The target is an XRE-family HTH domain transcriptional regulator from Litorivivens.

Target sequence: MNQKVKATKSERAAVVAEAVLETAHLLGMKDKTLAEVLGLSPGMVSNLRHGKAELEEGKHPFEMAVALIRIYRSLAGIVGLQEKHLRGWFNAHNADLGAVPAELVRKPQGLFTTLTYLDSHRAII

Starting nanobody, numbered sequentially like the target: EVQLVESGGGLVQTGDSLRLSCAASGSNISNYLVAWFRQAPGKQRELVARVSSIDIKIYADFAKVRFTISRDTAKQTVYLQMSSLRPEDTAVYYCAVLTFTYSYWGQGTQVTVSS

This is the structural model for those sequences.
């Protein structure tokens, strides 16, 4: 008998942790940079990768993780799923943003500015 | 809707190996976070191992030496290879697909390890 049940808080946290690690990989982001984006130490990012720590829903690192995942989803909707295209956009200077997106996401204000920019362009498409 | 069917459980001796299979239908399992859990009588369900869509694998401490999670995309199947089985591994083993909104669970397969 198969069951479909509402995800628990712990299951949601695990899904977000795995998704943000996957996002960082697809964008070519090193653990040191991901740690900065999430407001965590590099050791804590390693712990997340190895199942020794969890993101806590409602806390800053979780919210930054969700934002970064949304950036990936919106970007993929614009440039496609190929790593070459994702990383190319992410690491190139963007005239509209006045910065390199990979650098902007290191701080919360830049992270949400990047998300808002991509969401407005994805909605047009 | 994802449907999951576990198989491969049974009664074995201490030191034996078993391979559990989790066959998925209704969706492409390679896009999901897939996990094995186990629950012994009177105990809480616990993670054994999980694998992400980009093959990031996480194991519980008791499993990381003796168990291996893998997936076969062509067969839409996730495996748990268990070796050096011990009586404390006796439990019902569940396959799960974890998503942010819902988790999808199979019925479980019993593994019993005798002394």
């Amino acid at each position: 008998m198969n069951q479909k049940v509402k995800a628990t808080k712990s299951e949601r946290a695990a899904v977000v942790a795995e998704a943000v690690l996957e996002t960082a990989h697809l964008l070519g982001m090193k653990d040191k940079t991901l740690a900065e984006v999430l407001g965590l130490s590099p050791g804590m990012v390693s712990n997340l990768r190895h199942g020794k720590a969890e993101l806590e829903e409602g806390k800053h690192p979780f919210e930054m993780a969700v934002a970064l995942i949304r950036i990936y989803r919106s970007l993929a909707g614009i440039v496609g799923l190929q790593e070459k295209h994702l990383r190319g956009w992410f690491n190139a200077h963007n005239a509209d943003l006045g910065a390199v997106p990979a650098e902007l996401v290191r701080k919360p204000q830049g992270l949400f500015t990047t998300l808002t920019y991509l969401d407005s362009h994805r909605a047009i498409i | 809707e994802v449907q999951l069917v576990e198989s491969g459980g049974g009664l074995v001796q201490t030191g034996d190996s078993l391979r559990l299979s989790c066959a998925a239908s209704g969706s492409n399992i390679s896009n999901y976070l897939v996990a094995w859990f186990r629950q012994a009588p009177g105990k809480q369900r616990e993670l054994v191992a999980r694998v992400s869509s980009i093959d990031i694998k996480i194991y519980a401490d008791f499993a990381k030496v003796r168990f291996t999670i893998s997936r076969d995309t062509a067969k839409q199947t996730v495996y748990l290879q268990m070796s050096s089985l011990r009586p404390e591994d006796t439990a019902v083993y569940y396959c799960a697909v974890l998503t942010f909104t819902y988790s999808y669970w199979g019925q479980g397969t019993q593994v019993t390890v005798s002394s």

All structures and binding outcomes here are computed estimates, and none has been measured.

Problem: Binder Tyr102, in CDR3, lies against the target's Lys4, Val5 and Lys6 strand. Which is predicted to bind more strongly, Tyr102Leu or the starting design?

Solution: The starting design. Leucine only grazes these residues and Ala7, probably because it lacks the ring's broad face.

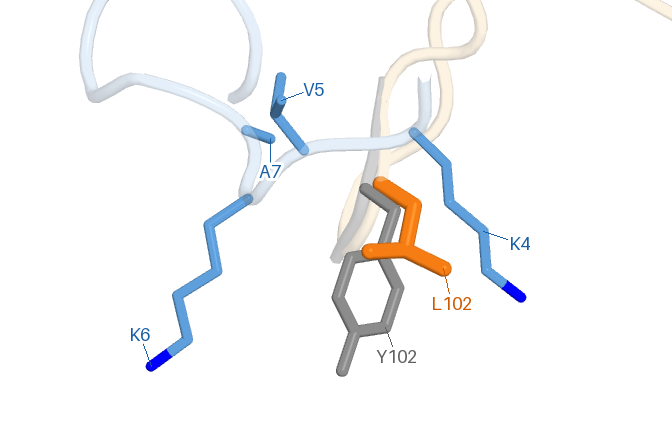
Tyr102Leu beside target Lys4 to Ala7, with the old side chain gray, the new one orange and the target blue. These views use one predicted model apiece and draw its polar contacts as dashes; the text follows the consensus of the predictions, so the two can differ.

Problem: Binder Leu33 (CDR1) touches the target's helical Val15 and Glu18, and Ile54 (CDR2) touches its Glu22 and His25. Is Leu33Gly/Ile54Leu a predicted gain, loss or neutral change?

Solution: A loss. Gly33 makes no steady contact, Leu54 meets target Glu22 and Leu26, and binder Ser52 gains a hydrogen bond to Glu22. Stripping cover from Val15 may contribute.

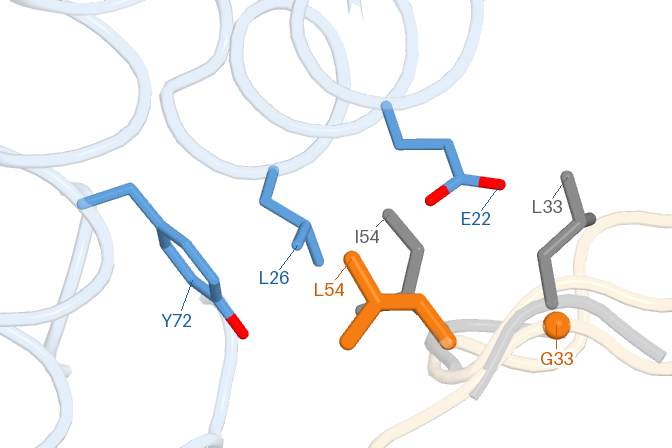
Leu33Gly/Ile54Leu near target Glu22 and Leu26, with the old binder overlaid on the new pose.

Problem: Binder Thr101 forms a backbone hydrogen bond with target Ala7, next to Tyr102 on the strand. Is modelled complex formation favored or disfavored by Thr101Asp/Tyr102Trp?

Solution: Neither, so the starting design stays. Asp101 keeps the bond and Trp102 covers the same three residues, suggesting that another aromatic ring can serve.

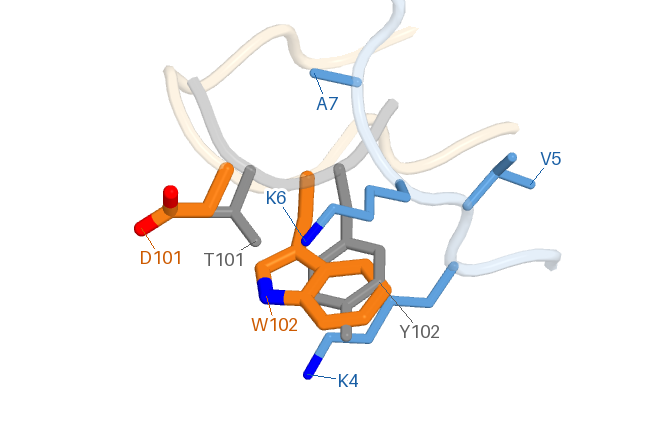
Thr101Asp/Tyr102Trp beside target Lys4 to Ala7.

Problem: In CDR2, Ser52 brushes target Glu18 and Ser53 hydrogen-bonds to target Glu22. Is Ser52Asn/Ser53Ile predicted to bind more strongly or more weakly than the best design so far?

Solution: Far more weakly, with no reliable pose. Isoleucine's side chain cannot hydrogen-bond to glutamate, a possible cause, though neither edit is isolated.

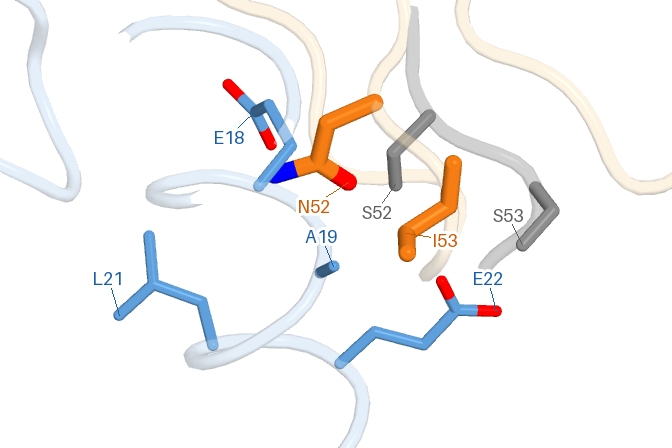
Ser52Asn/Ser53Ile near target Glu18 and Glu22, overlaid on the earlier pose.

Problem: Binder Leu98 rests on target Glu11, and Thr101 bonds to the target's Ala7 backbone. True or false: Leu98Gly/Thr101Val is expected to favor binding.

Solution: False; it is strongly disfavored, and the model cannot place the binder reliably. Glycine may leave a gap and loosen the base of CDR3.

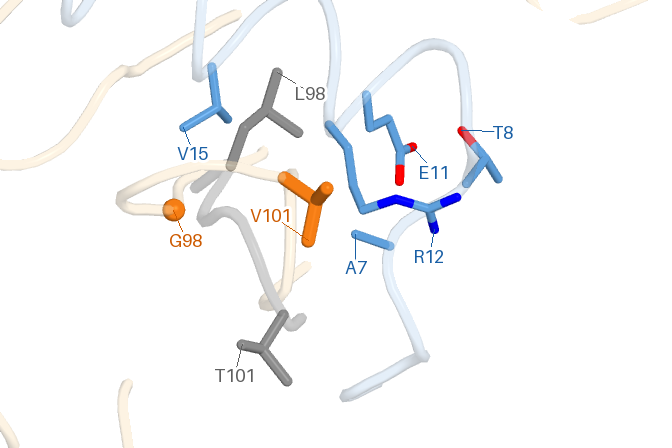
Leu98Gly/Thr101Val near target Ala7 and Glu11, overlaid on the earlier pose.

Problem: Binder Tyr102 spans target Lys4 to Lys6. Rank Tyr102Glu against the best design so far for predicted binding.

Solution: The best design so far is stronger. Glu102 retains contact only with Lys4. Even beside two lysines, a negative charge apparently cannot replace the ring.

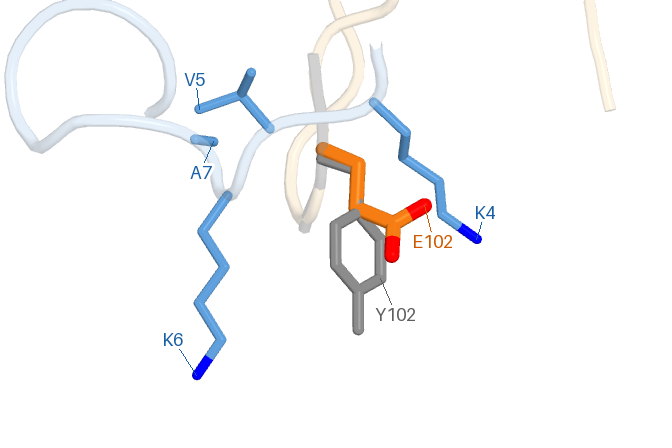
Tyr102Glu beside target Lys4 to Ala7.

Problem: Binder Leu33 and Ile54 touch the target helix, Ile56 skims target Glu18, Leu21 and Arg49, and Thr101 bonds to target Ala7. Is Leu33Met/Ile54His/Ile56Val/Thr101Ile a predicted gain, loss or neutral change?

Solution: Neutral, so it is not kept. Met33 meets Ala14 and Glu18, His54 hydrogen-bonds to Glu22, Val56 stays peripheral, and Ile101 keeps the backbone bond. Binder Arg50 loses its salt bridge to Glu18, and Tyr102 its contact with Val5. Gains and losses may cancel.

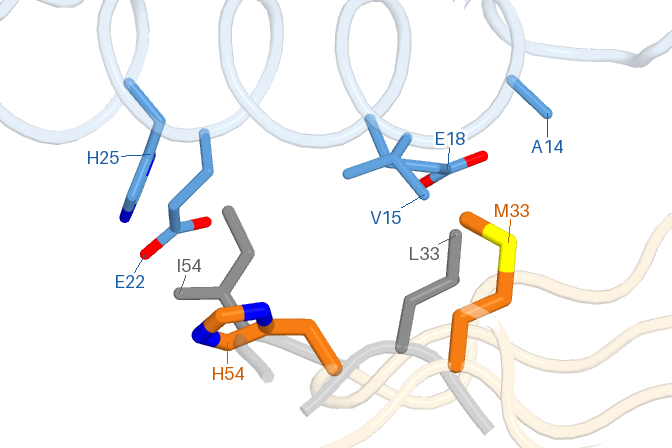
Leu33Met and Ile54His near target Ala14, Glu18 and Glu22.

Problem: Binder Ile54 touches target Glu22 and His25, Leu98 touches Glu11, Ser103 hydrogen-bonds to Val5 and Glu11, and Tyr104 lies on Lys4. Does Ile54Thr/Leu98Lys/Ser103Val/Tyr104Phe favor or disfavor the modelled complex?

Solution: It strongly disfavors it, leaving no dependable pose. Val103 lacks a hydroxyl for Glu11 and Lys98 replaces a hydrophobic contact with a charge, but either explanation is tentative among four edits.

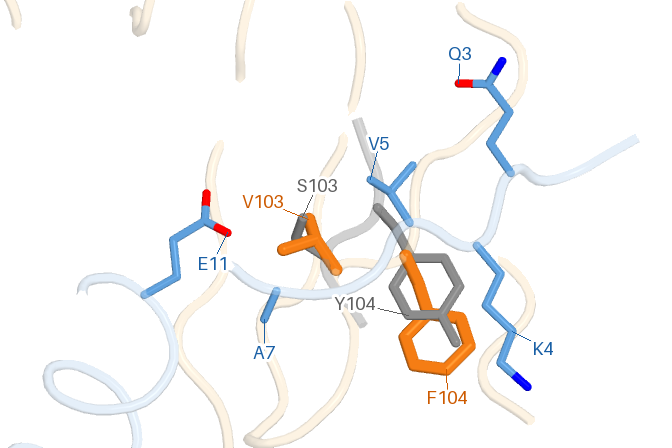
Ser103Val and Tyr104Phe near target Lys4, Val5 and Glu11.

Problem: Binder Leu33 covers target Val15 and Glu18, while Tyr104 meets target Lys4. Is Leu33Arg/Tyr104Asp predicted to be stronger or weaker than the best design so far?

Solution: Much weaker, and its placement is uncertain. Both new charges complement nearby target residues, but perhaps cannot repay the lost nonpolar surface.

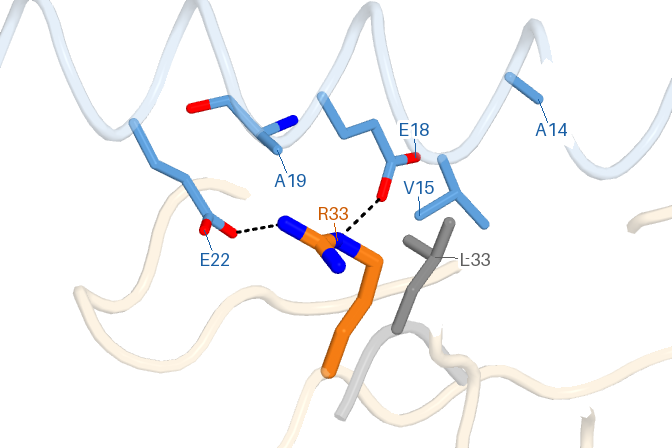
Leu33Arg near target Val15, Glu18 and Glu22.

Problem: Binder Ser53 and Ile54 meet target Glu22, with Ile54 also on His25; Thr101 bonds to target Ala7 and Tyr104 touches target Lys4. True or false: Ser53Arg/Ile54Met/Thr101Asp/Tyr104Phe is expected to favor binding.

Solution: True, and all four edits are carried forward. Arg53 forms a salt bridge with Glu22, while the other three preserve their positions' contacts. The charge pair is a plausible reason, though it is not tested alone.

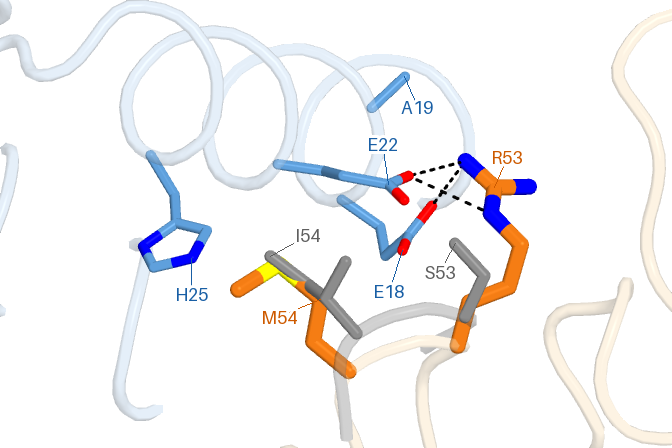
Ser53Arg and Ile54Met near target Glu22 and His25.

Problem: Binder Arg50 now just brushes target Ala14, Arg53 pairs with Glu22, Phe100 lies on Arg12 and Val16, and Phe104 on Lys4. Rank Arg50Ala/Arg53Thr/Phe100Lys/Phe104Pro against the best design so far for predicted binding.

Solution: The best design so far is much stronger, and the variant has no trustworthy pose. Losing the salt bridge, placing lysine beside Arg12 and putting proline in the strand-pairing segment could each hurt.

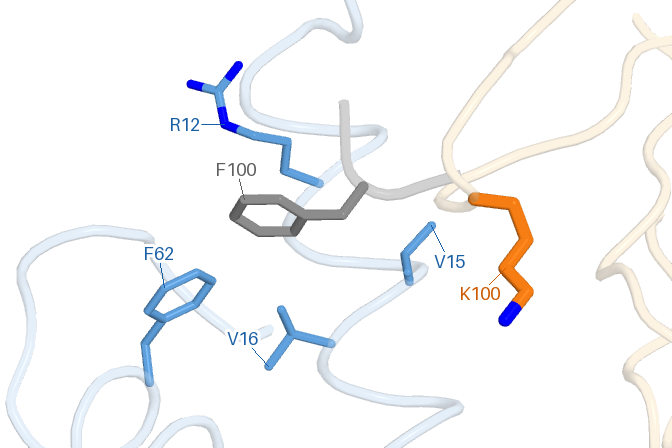
Phe100Lys near target Arg12 and Val16, overlaid on the earlier pose.

Problem: Binder Ser52 now touches target Glu18, and Ser103 bonds only to the target's Val5 backbone. Is Ser52Asn/Ser103Thr a predicted gain, loss or neutral change?

Solution: A gain, and both edits are kept. Asn52 hydrogen-bonds to Glu18, while Thr103 keeps the Val5 bond and adds packing and a hydrogen bond to Glu11. Both seem to suit their glutamates, so the earlier loss with Asn52 probably reflects Ile53 or that combination.

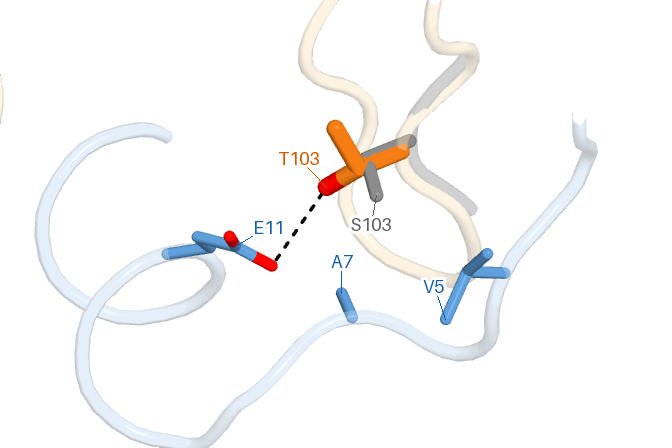
Ser103Thr near target Val5, Ala7 and Glu11.

Problem: Binder Ile56, in CDR2, now has no lasting target contact. Is modelled complex formation favored or disfavored by Ile56Ser?

Solution: Favored, and the edit is carried forward. Ser56 makes no steady contact either, and binder Glu1 loses its packing against target Lys4. The contacts do not explain the improvement.

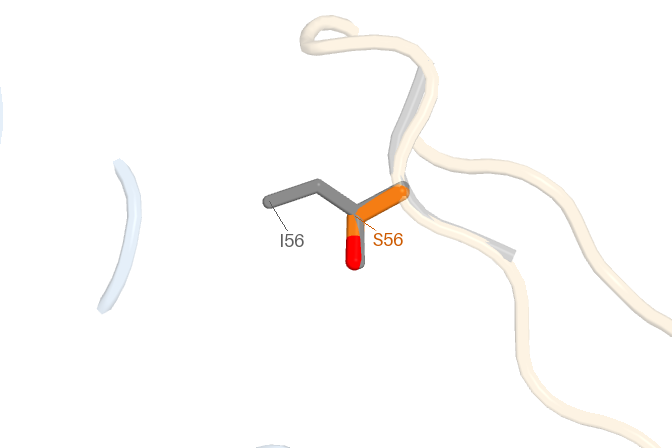
Ile56Ser, with no target residue close enough to be drawn.

Problem: Binder Arg53 pairs with target Glu22, and Thr103 bonds to target Val5 and Glu11. Is Arg53Trp/Thr103Met predicted to be stronger or weaker than the best design so far?

Solution: Far weaker, with no convincing pose. Two glutamates would lose well-matched polar partners to bulky, largely nonpolar groups, a likely cause.

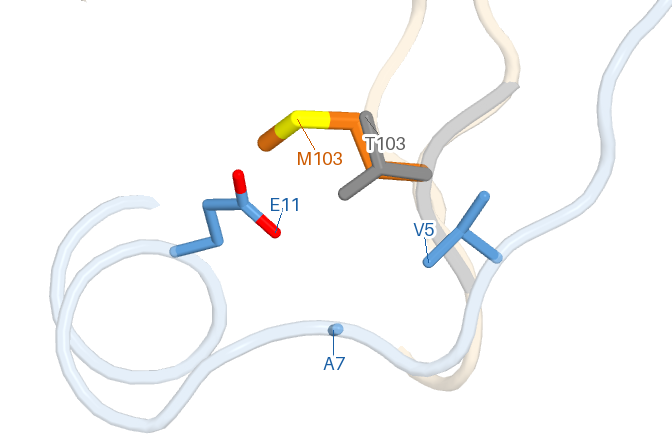
Thr103Met near target Val5 and Glu11, overlaid on the earlier pose.

Problem: Binder Asp101 bonds to the target's Ala7 backbone, and Thr103 engages target Val5 and Glu11. True or false: Asp101Val/Thr103Gly is expected to favor binding.

Solution: False; it disfavors binding. Both backbone bonds survive and binder Phe100 gains contact with target Phe62, but Gly103 loses Glu11. Backbone pairing alone seems not to make up for the threonine side chain.

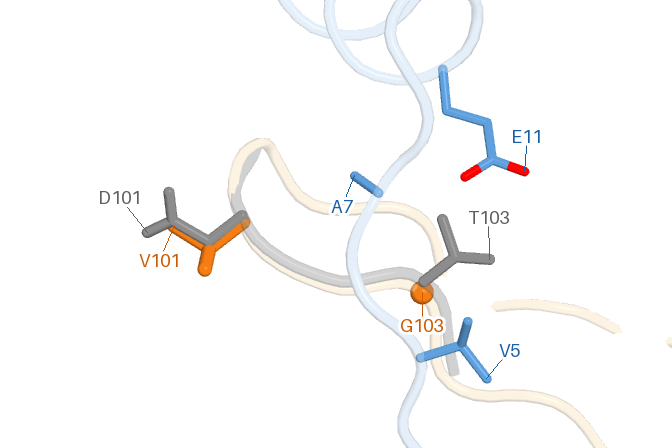
Asp101Val/Thr103Gly near target Val5, Ala7 and Glu11.

Problem: Binder Met54 touches target Glu22 and His25, Phe100 covers Arg12 and Val16, Asp101 bonds to Ala7, and Thr103 to Val5 and Glu11. Rank Met54His/Phe100Asp/Asp101Gln/Thr103Arg against the best design so far for predicted binding.

Solution: The variant is far weaker and cannot be positioned reliably. Despite possible charge pairs, Asp100 may cover Val16 poorly and Arg103 may be too large for its site.

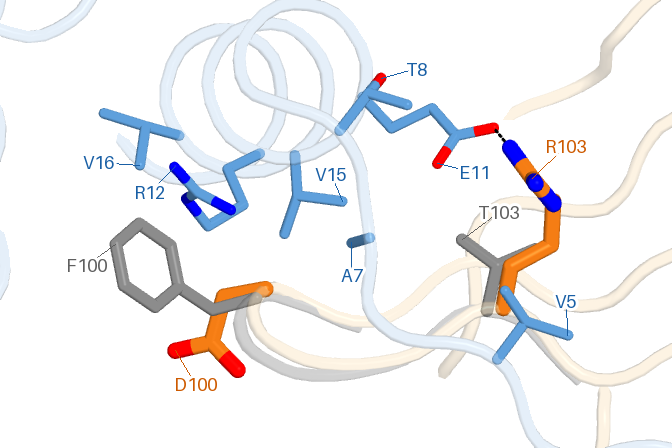
Phe100Asp and Thr103Arg near target Glu11, Arg12 and Val16, overlaid on the earlier pose.

Problem: Binder Ile58, in CDR2, rests on target His50 and Gly51, and Asp101 bonds to target Ala7. Is Ile58Phe/Asp101Glu a predicted gain, loss or neutral change?

Solution: A large loss. Glu101 keeps the backbone bond, while Phe58 touches Gly51 but loses His50. The ring may fit this loop poorly, though the edits are not separated.

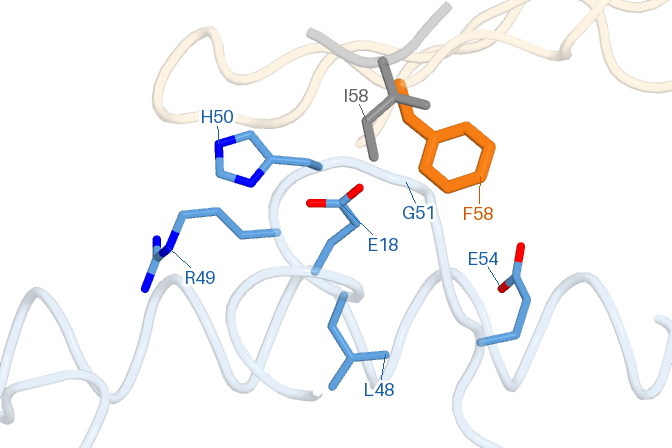
Ile58Phe near target His50 and Gly51.

The overall best design carries Ser52Asn/Ser53Arg/Ile54Met/Ile56Ser/Thr101Asp/Ser103Thr/Tyr104Phe. It is predicted to bind far better than the start, with a confidently modelled interface.

Final sequence: EVQLVESGGGLVQTGDSLRLSCAASGSNISNYLVAWFRQAPGKQRELVARVNRMDSKIYADFAKVRFTISRDTAKQTVYLQMSSLRPEDTAVYYCAVLTFDYTFWGQGTQVTVSS

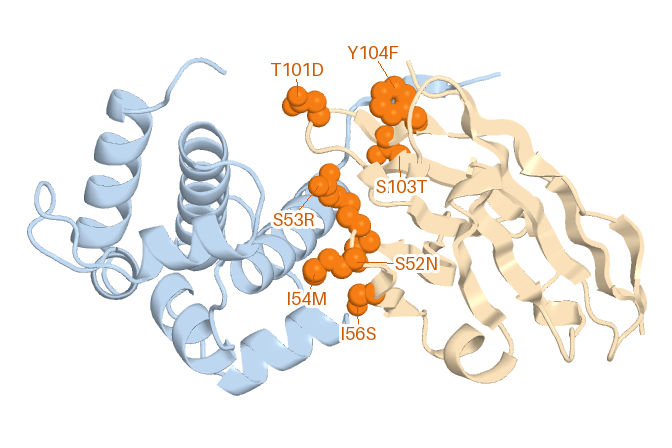
The final complex, with the target pale blue, the binder pale orange and the changed side chains as orange spheres.

The predictions favor a binder that pairs with the target's N-terminal segment, using backbone bonds from binder positions 101, 103 and 105 to target Ala7, Val5 and Gln3. Position 101 keeps its bond with varied side chains. Position 102 does best with an aromatic ring, and the best design has another at 104, against target Lys4.

Along the target helix, the favored design gives the glutamates polar partners: binder Thr103 for Glu11, Asn52 and Arg50 for Glu18, and Arg53 for Glu22. It retains nonpolar packing from binder Leu33, Met54, Leu98 and Phe100, with Ile58 against the target's His50 and Gly51. Serine is preferred to isoleucine at 56, for reasons unknown.

The predictions discourage trading the packing residues for glycine or charged side chains, even near an opposite charge, and placing hydrophobic groups at 53 or 103. Most of these warnings come from combined edits, so they are less certain for any single position.